# Side-chain replacements in a minibinder against a DUF4276 family protein

The target, a DUF4276 family protein from Chlorobiales: MRRKRLFIWVEGHDDILFFNKIIRPIFRRRYDVVEVRQYAQMKKHKLEKLLLSLEELQADCLVVADIDFHPCVTSKKQYLSYRFPSVPPEKFVVVIQEIESWYLAGLTANRSKTLGVAPVRSTNQITKEIFIELKPRNHTKLGFMLEILKRYSIHTATQRNGSFKYFMNKHLLWSKDDHVTAG

The starting binder, a 65-residue minibinder: MLSDEELVKKFAKMDFEEVKKELKKLGYDIPDEEIFELMDSMGNIKKAKKLLKKYMKESEEKQKQ

Predicted starting complex, target first:
């Protein structure tokens, strides 16, 4: 009997933390195995061999990347297609602007007040630099991210970040009844 | 006046904020996640045109308030 497997390939440690805490539990409802793995340290050839192995096992994958300095989603997806030539383009997930925007999107008004963080209505334009400016002085970046994840609100995040809402709708079939409170 | 195909080609070179502002200038207030879906579809001109038409029509119908 075959186990349903999903591999979520992400760029860095902040992505690992977010996806393991917030996203993986939701996918576990549909998959027997959900693994979040970092691709930034893998050579292209080794990663391609692994992805072909996973296709043979009928494992699903997603490849998550920030838009970075790319001028548009099309440009980013062209780059990802070069890096991951065996991955269908519909498996690419582009985060706008950076994973920090998805973190901040889930910080409720009550938690913002508790942490001493100015509330934001939209995180579509949040960069790493803006995230650091918003971070309370008495926290490290990692410490602040962990505090956000403790009481993360998926509902709030879908109201504040369009790329996150699109991701949830497209890949998690997000409905009114699917709610995850982390922490 | 740009055709739907010309708009899609223009939007394919824009970031999210640019696409949103351009649609607003044309009289369309489209939800962020639908704009992201449109942007994600730009590698398929036929699909992108269909989505653009759909979301512009939905915006027109919702703008009665």
């Amino acid at each position: 009997m075959r186990r349903k497997r999903l591999f979520i390939w992400v760029e860095g440690h902040d992505d690992i933390l977010f996806f393991n805490k917030i996203i993986r539990p939701i996918f576990r409802r549909r998959y027997d195995v959900v693994e979040v793995r970092q691709y930034a340290q893998m050579k292209k050839h080794k990663l391609e061999k692994l992805l072909l192995s996973l296709e043979e096992l009928q494992a699903d994958c997603l490849v998550v990347a920030d838009i970075d300095f790319h001028p548009c989603v099309t440009s980013k997806k062209q780059y990802l297609s070069y890096r991951f030539p065996s991955v269908p383009p519909e498996k690419f997930v582009v985060v706008i602007q950076e994973i920090e925007s998805w973190y901040l999107a889930g910080l409720t008004a009550n938690r913002s007040k508790t942490l001493g963080v100015a509330p934001v209505r939209s995180t579509n334009q949040i960069t790493k630099e803006i995230f650091i400016e918003l971070k309370p002085r008495n926290h490290t970046k990692l410490g602040f991210m962990l505090e956000i994840l403790k009481r993360y609100s998926i509902h709030t995040a879908t109201q504040r970040n369009g790329s996150f809402k699109y991701f949830m709708n497209k890949h998690l079939l997000w409905s009114k009844d699917d709610h995850v409170t982390a922490g | 006046m740009l055709s739907d195909e010309e708009l899609v080609k223009k939007f394919a070179k824009m970031d999210f904020e640019e696409v949103k502002k351009e649609l607003k200038k044309l009289g369309y207030d489209i939800p962020d996640e639908e704009i992201f879906e449109l942007m994600d579809s730009m590698g398929n001109i036929k699909k992108a045109k269909k989505l653009l038409k759909k979301y512009m029509k939905e915006s027109e119908e919702k703008q009665k308030q």

All structures and binding changes described here are computed predictions, not measurements.

The binder's third helix lies against a target surface formed by V73, I96, G162, S163 and Y166, together with the lysines K77, K165 and K170. Its second helix meets the target loop carrying N124 and Q125. Throughout, residues numbered up to 65 belong to the binder and higher numbers to the target. Each round modifies, and is compared with, the best design so far, termed the parent sequence.

Round 1. The D32K variant is predicted to bind the target worse than the parent sequence. D32, in the third helix, hydrogen-bonds to target N124, whereas the lysine variant cannot be placed reliably on the target. Lysine cannot accept a hydrogen bond as aspartate does, which may account for the loss. D32 is retained.

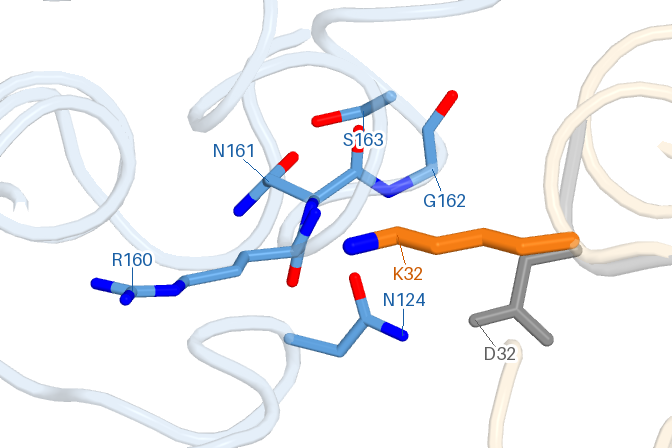
D32K overlaid on the parent pose near target N124 and N161, with the old side chain in gray, the new one in orange and target residues in blue. These views use one predicted model apiece and draw its polar contacts as dashes; the text counts only contacts that most of the models share.

Round 2. For D40M, the predicted change in binding is a decrease. In the third helix, D40 forms salt bridges with target K77 and K170, makes a backbone hydrogen bond with K77, and both hydrogen-bonds to and rests against Y166. The variant has no dependable binding geometry, plausibly because neutral methionine cannot pair with the lysines. D40 stays.

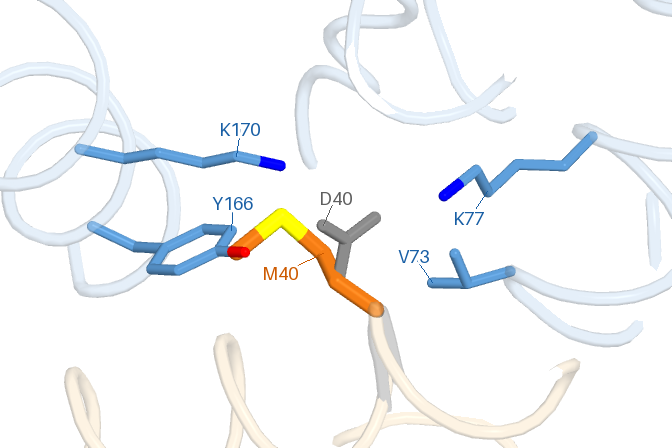
D40M overlaid on the parent pose, with target V73, K77, Y166 and K170.

Round 3. Carrying F36N, the binder forms a predicted interaction weaker than that of the parent sequence. F36 extends from the third helix onto target I96, G162, S163 and Y166. Asparagine probably suits this largely nonpolar patch poorly, since burying an amide requires hydrogen-bond partners. The variant's placement is uncertain, and it is set aside.

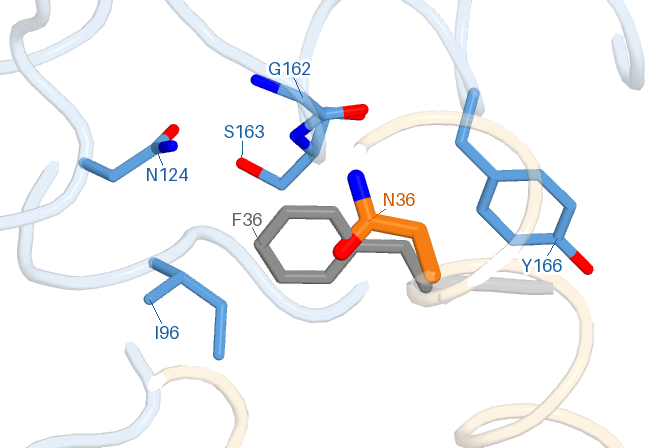
F36N overlaid on the parent pose, with target I96, G162, S163 and Y166.

Round 4. Relative to the parent sequence, D15K is expected to bind better. In the loop between the first two helices, D15 only grazes target P71, while K15 packs against it. The methylene chain of lysine may offer the proline ring a more suitable surface than a short carboxylate does. D15K is carried forward.

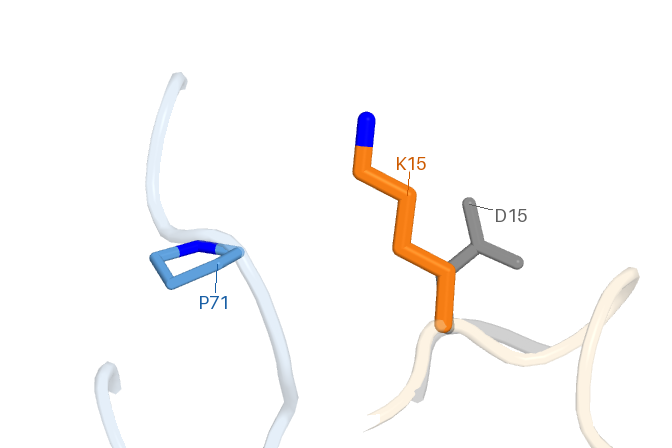
D15K beside target P71.

Round 5. F36V, set against the parent sequence, gives far stronger predicted binding. Valine keeps the contacts with target G162, S163 and Y166 but loses that with I96, so added contact does not explain the gain. One inference is that a compact, branched hydrophobic group lets the helix settle more comfortably over G162, which has no side chain. F36V joins D15K in the parent sequence.

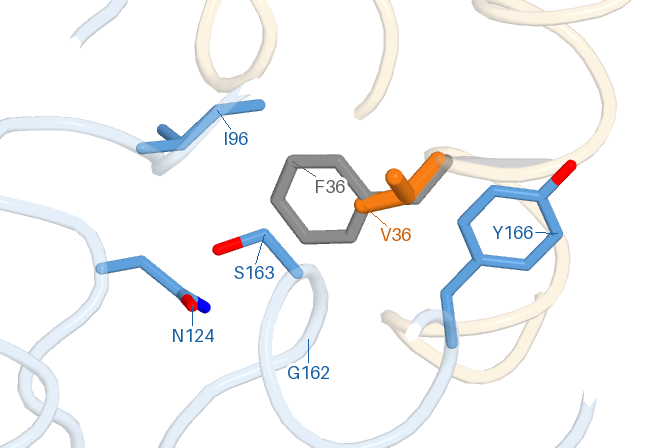
F36V among target I96, G162, S163 and Y166.

Round 6. The computed effect of E17Q is to leave binding about as it is. In the current parent, E17 of the second helix simply lies against target Q125, and glutamine adds a hydrogen bond to that contact. Elsewhere, binder M39 gains packing with C72 and backbone hydrogen bonds with T74, while D40 loses its backbone bond with K77. These shifts may offset one another, and E17 is kept.

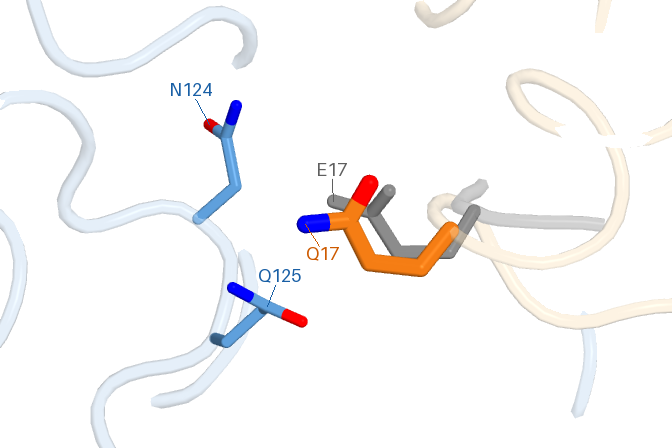
E17Q beside target N124 and Q125.

Round 7. The V36L variant is predicted to bind the target far worse. The fit of valine against target G162, S163 and Y166 gives way to an ill-defined complex. Leucine is also hydrophobic, and the larger phenylalanine does support a defined pose, so shape seems to matter more than size or hydrophobicity alone. V36 remains.

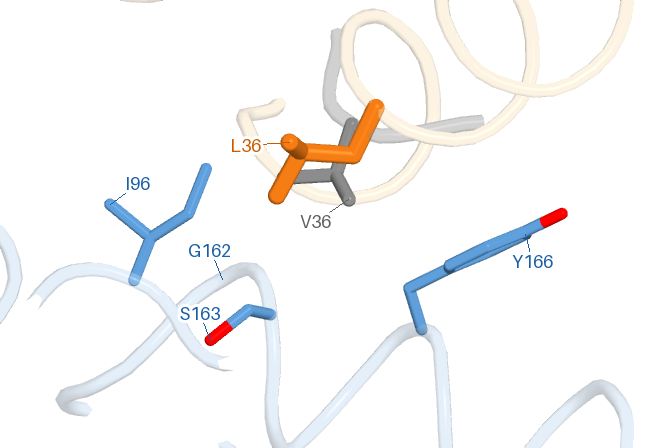
V36L with target I96, G162, S163 and Y166.

Round 8. For F16Y+E17P+E37F+D40E, the computed change in binding is a large decrease. In the parent, F16 contacts target I96 and N124, E17 meets Q125, E37 rests on Y166, and D40 bridges K77 and K170. No reliable arrangement emerges for the variant. Proline may disturb the second helix, and the longer glutamate may misplace the charge at position 40, but the effects cannot be separated. None is adopted.

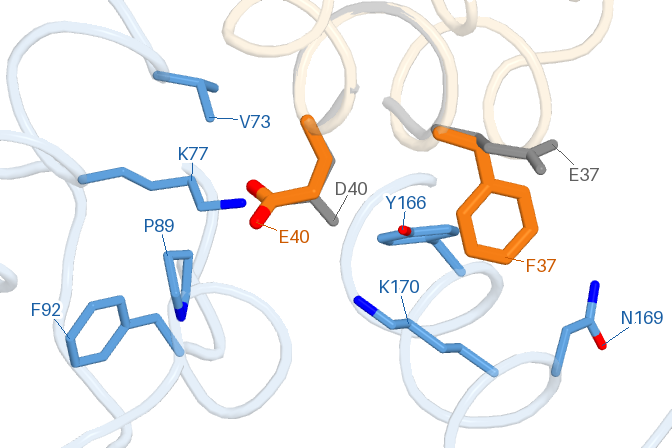
D40E and E37F overlaid on the parent pose, near target K77, Y166, N169 and K170.

Round 9. Carrying K15L+E17Q+M39E+D40R, the binder forms a modelled interaction far weaker than that of the parent sequence. The replacements affect contacts with target P71, Q125, V73 and the K77 and K170 pair, respectively, and leave the docking unresolved. E17Q alone is about neutral, which casts suspicion on the others. Arginine would face two like charges, and M39E would put a carboxylate against nonpolar V73. The set is discarded.

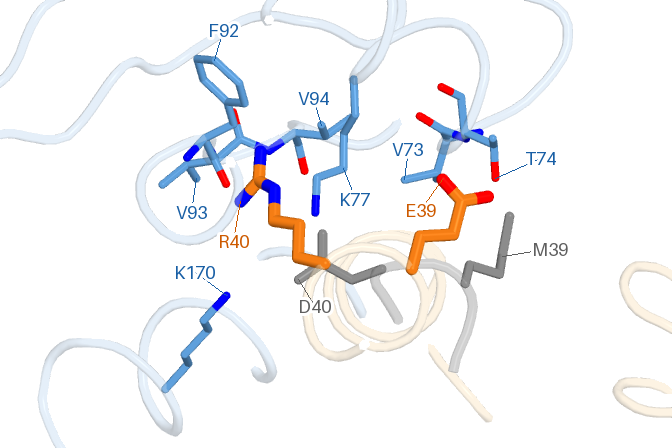
D40R and M39E overlaid on the parent pose, near target V73, T74, K77 and K170.

Round 10. Relative to the parent sequence, E17R is expected to bind worse. Arginine lies against target Q125 just as glutamate does, so the contacts do not explain the decline. The reversed charge or greater bulk may be less welcome beside this loop. E17 stays.

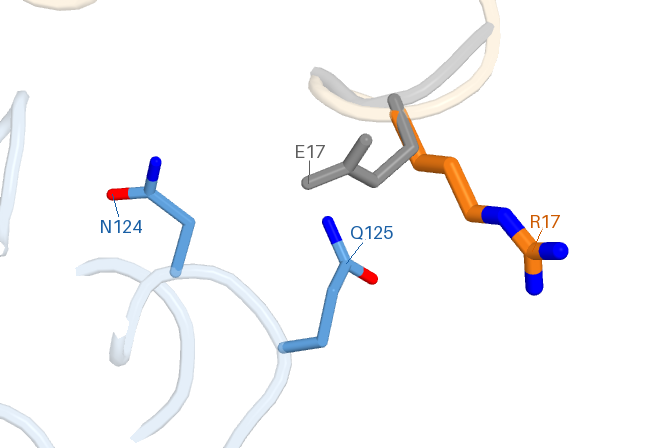
E17R beside target N124 and Q125.

Round 11. K13M+E17D+E33Y+D40E, compared with the parent sequence, gives far weaker predicted binding. Before replacement, K13 of the first helix brushes target P71 and C72, E17 meets Q125, and E33 lies along K165 and Y166, forming a salt bridge with K165. Tyrosine cannot keep that bridge, and D40E lengthens the side chain serving K77 and K170. Either could contribute, but the variant yields no trustworthy complex to inspect and is dropped.

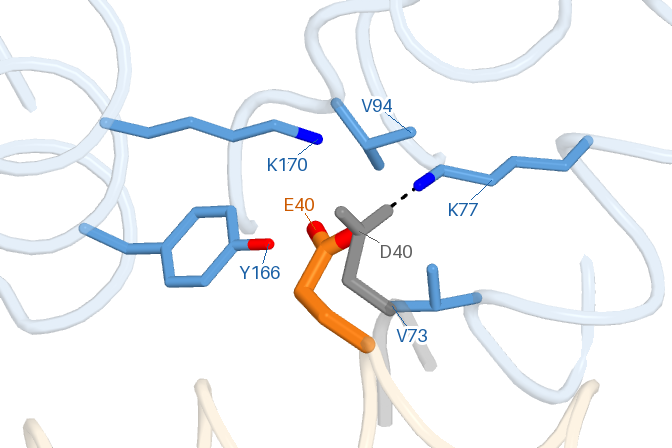
D40E with target V73, K77, Y166 and K170.

Round 12. The predicted effect of D32E+E33D+D40E+M42P is to weaken binding greatly. The acidic residues that engage target N124, K165 and the K77 and K170 pair all keep their charge but change their reach. M42, in marginal contact with T74, becomes a proline that could distort the end of the third helix. The binder's position becomes uncertain, with no single cause identifiable, and the parent sequence stands.

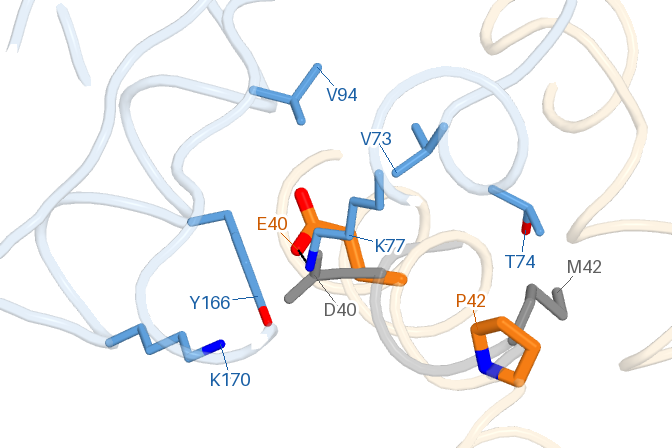
D40E and M42P with target T74, K77, Y166 and K170.

Round 13. The M42W variant is predicted to bind about as well as the parent sequence. Where methionine only skims target T74, tryptophan packs against C72 and T74 and makes a backbone hydrogen bond with the latter. As in round 6, binder M39 gains contacts with C72 and T74 while D40 loses its backbone bond with K77. The extra contact brings no clear benefit, and M42 is retained.

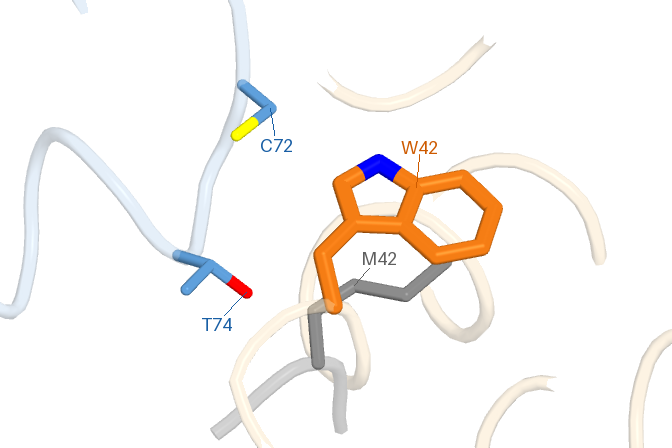
M42W beside target C72 and T74.

Round 14. For A12L+K13I+E17T+V36D, the modelled change in binding is a large decrease. In the parent, A12 of the first helix makes a backbone hydrogen bond with target T74, K13 lightly touches P71 and C72, and E17 contacts Q125. The variant has no well-defined pose. Burying aspartate where valine meets G162, S163 and Y166 is a plausible cause, consistent with F36N, although it is not isolated here. All four are rejected.

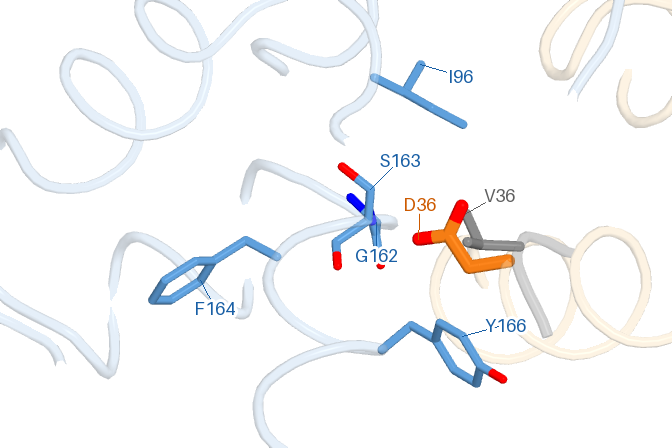
V36D overlaid on the parent pose, with target I96, G162, S163 and Y166.

Round 15. Carrying K15I, the binder forms a predicted interaction far weaker than that of the parent sequence. Lysine rests against target P71, whereas the isoleucine variant cannot be positioned with confidence. Nonpolar surface alone therefore seems insufficient here: the binder loop may need a polar end group, or may accommodate a β-branched residue poorly. The parent sequence is unchanged.

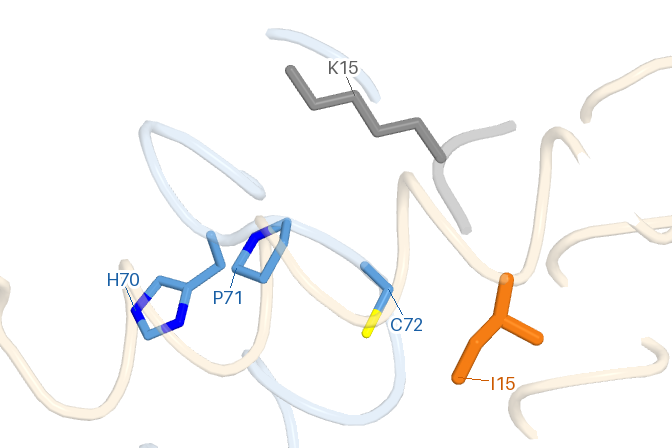
K15I overlaid on the parent pose, near target H70, P71 and C72.

Round 16. Relative to the parent sequence, M14W+K15N+E33D+G43E is expected to bind better. In the first loop, W14 touches target P71 and C72 as lightly as methionine does, and N15 exchanges lysine's packing for a backbone-to-backbone hydrogen bond with P71. D33 preserves the K165 salt bridge and the packing against K165 and Y166. In the loop after the third helix, E43 forms a salt bridge with K77, where glycine has no steady contact. The new polar interactions may underlie the gain, but no replacement can be credited individually. All four are carried forward.

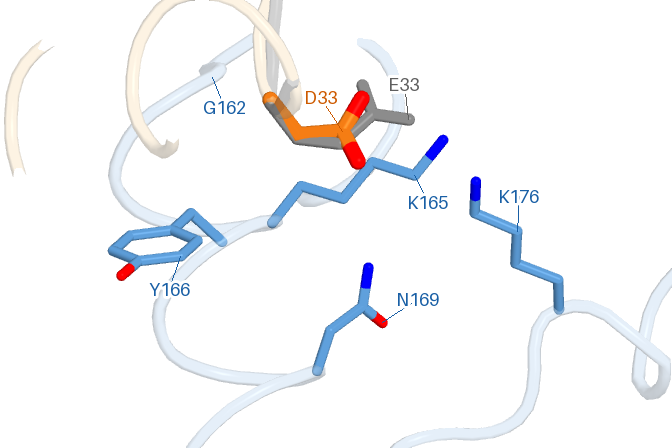
E33D with target G162, K165, Y166 and N169.

The best design overall is that of round 16, which carries M14W+K15N+E33D+G43E on top of D15K and F36V, leaving asparagine at position 15. It is predicted to bind far better than the starting binder, and its interface is modelled with confidence.

Its sequence: MLSDEELVKKFAKWNFEEVKKELKKLGYDIPDDEIVELMDSMENIKKAKKLLKKYMKESEEKQKQ

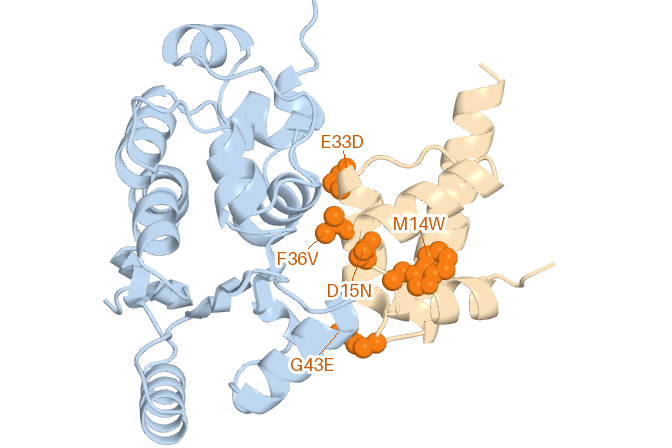
The final complex, with the target in pale blue, the binder in pale orange and side chains that differ from the start as orange spheres.

Taken together, the predictions favor a third helix that presents a compact hydrophobic residue amid acidic ones. Valine is the preferred residue among those tried at position 36, and in the final complex it meets target I96, G162, S163 and Y166. Around it, the favored arrangement has D40 engaging K77, K170 and Y166, D32 bonding to N124, and acidic residues at positions 33 and 43 pairing with K165 and K77. F16, E37 and M39 supply further packing, although none is tested alone. At the periphery, position 15 suits lysine or, in the final combination, asparagine, and position 17 accepts glutamate or glutamine.

The predictions disfavor leucine or asparagine at position 36, isoleucine at 15, and positive charge at 17 or 32. Every variant lacking D40 also fares worse, though glutamate and arginine are tried there only alongside other replacements. Added contact with target C72 and T74 does not by itself improve predicted binding.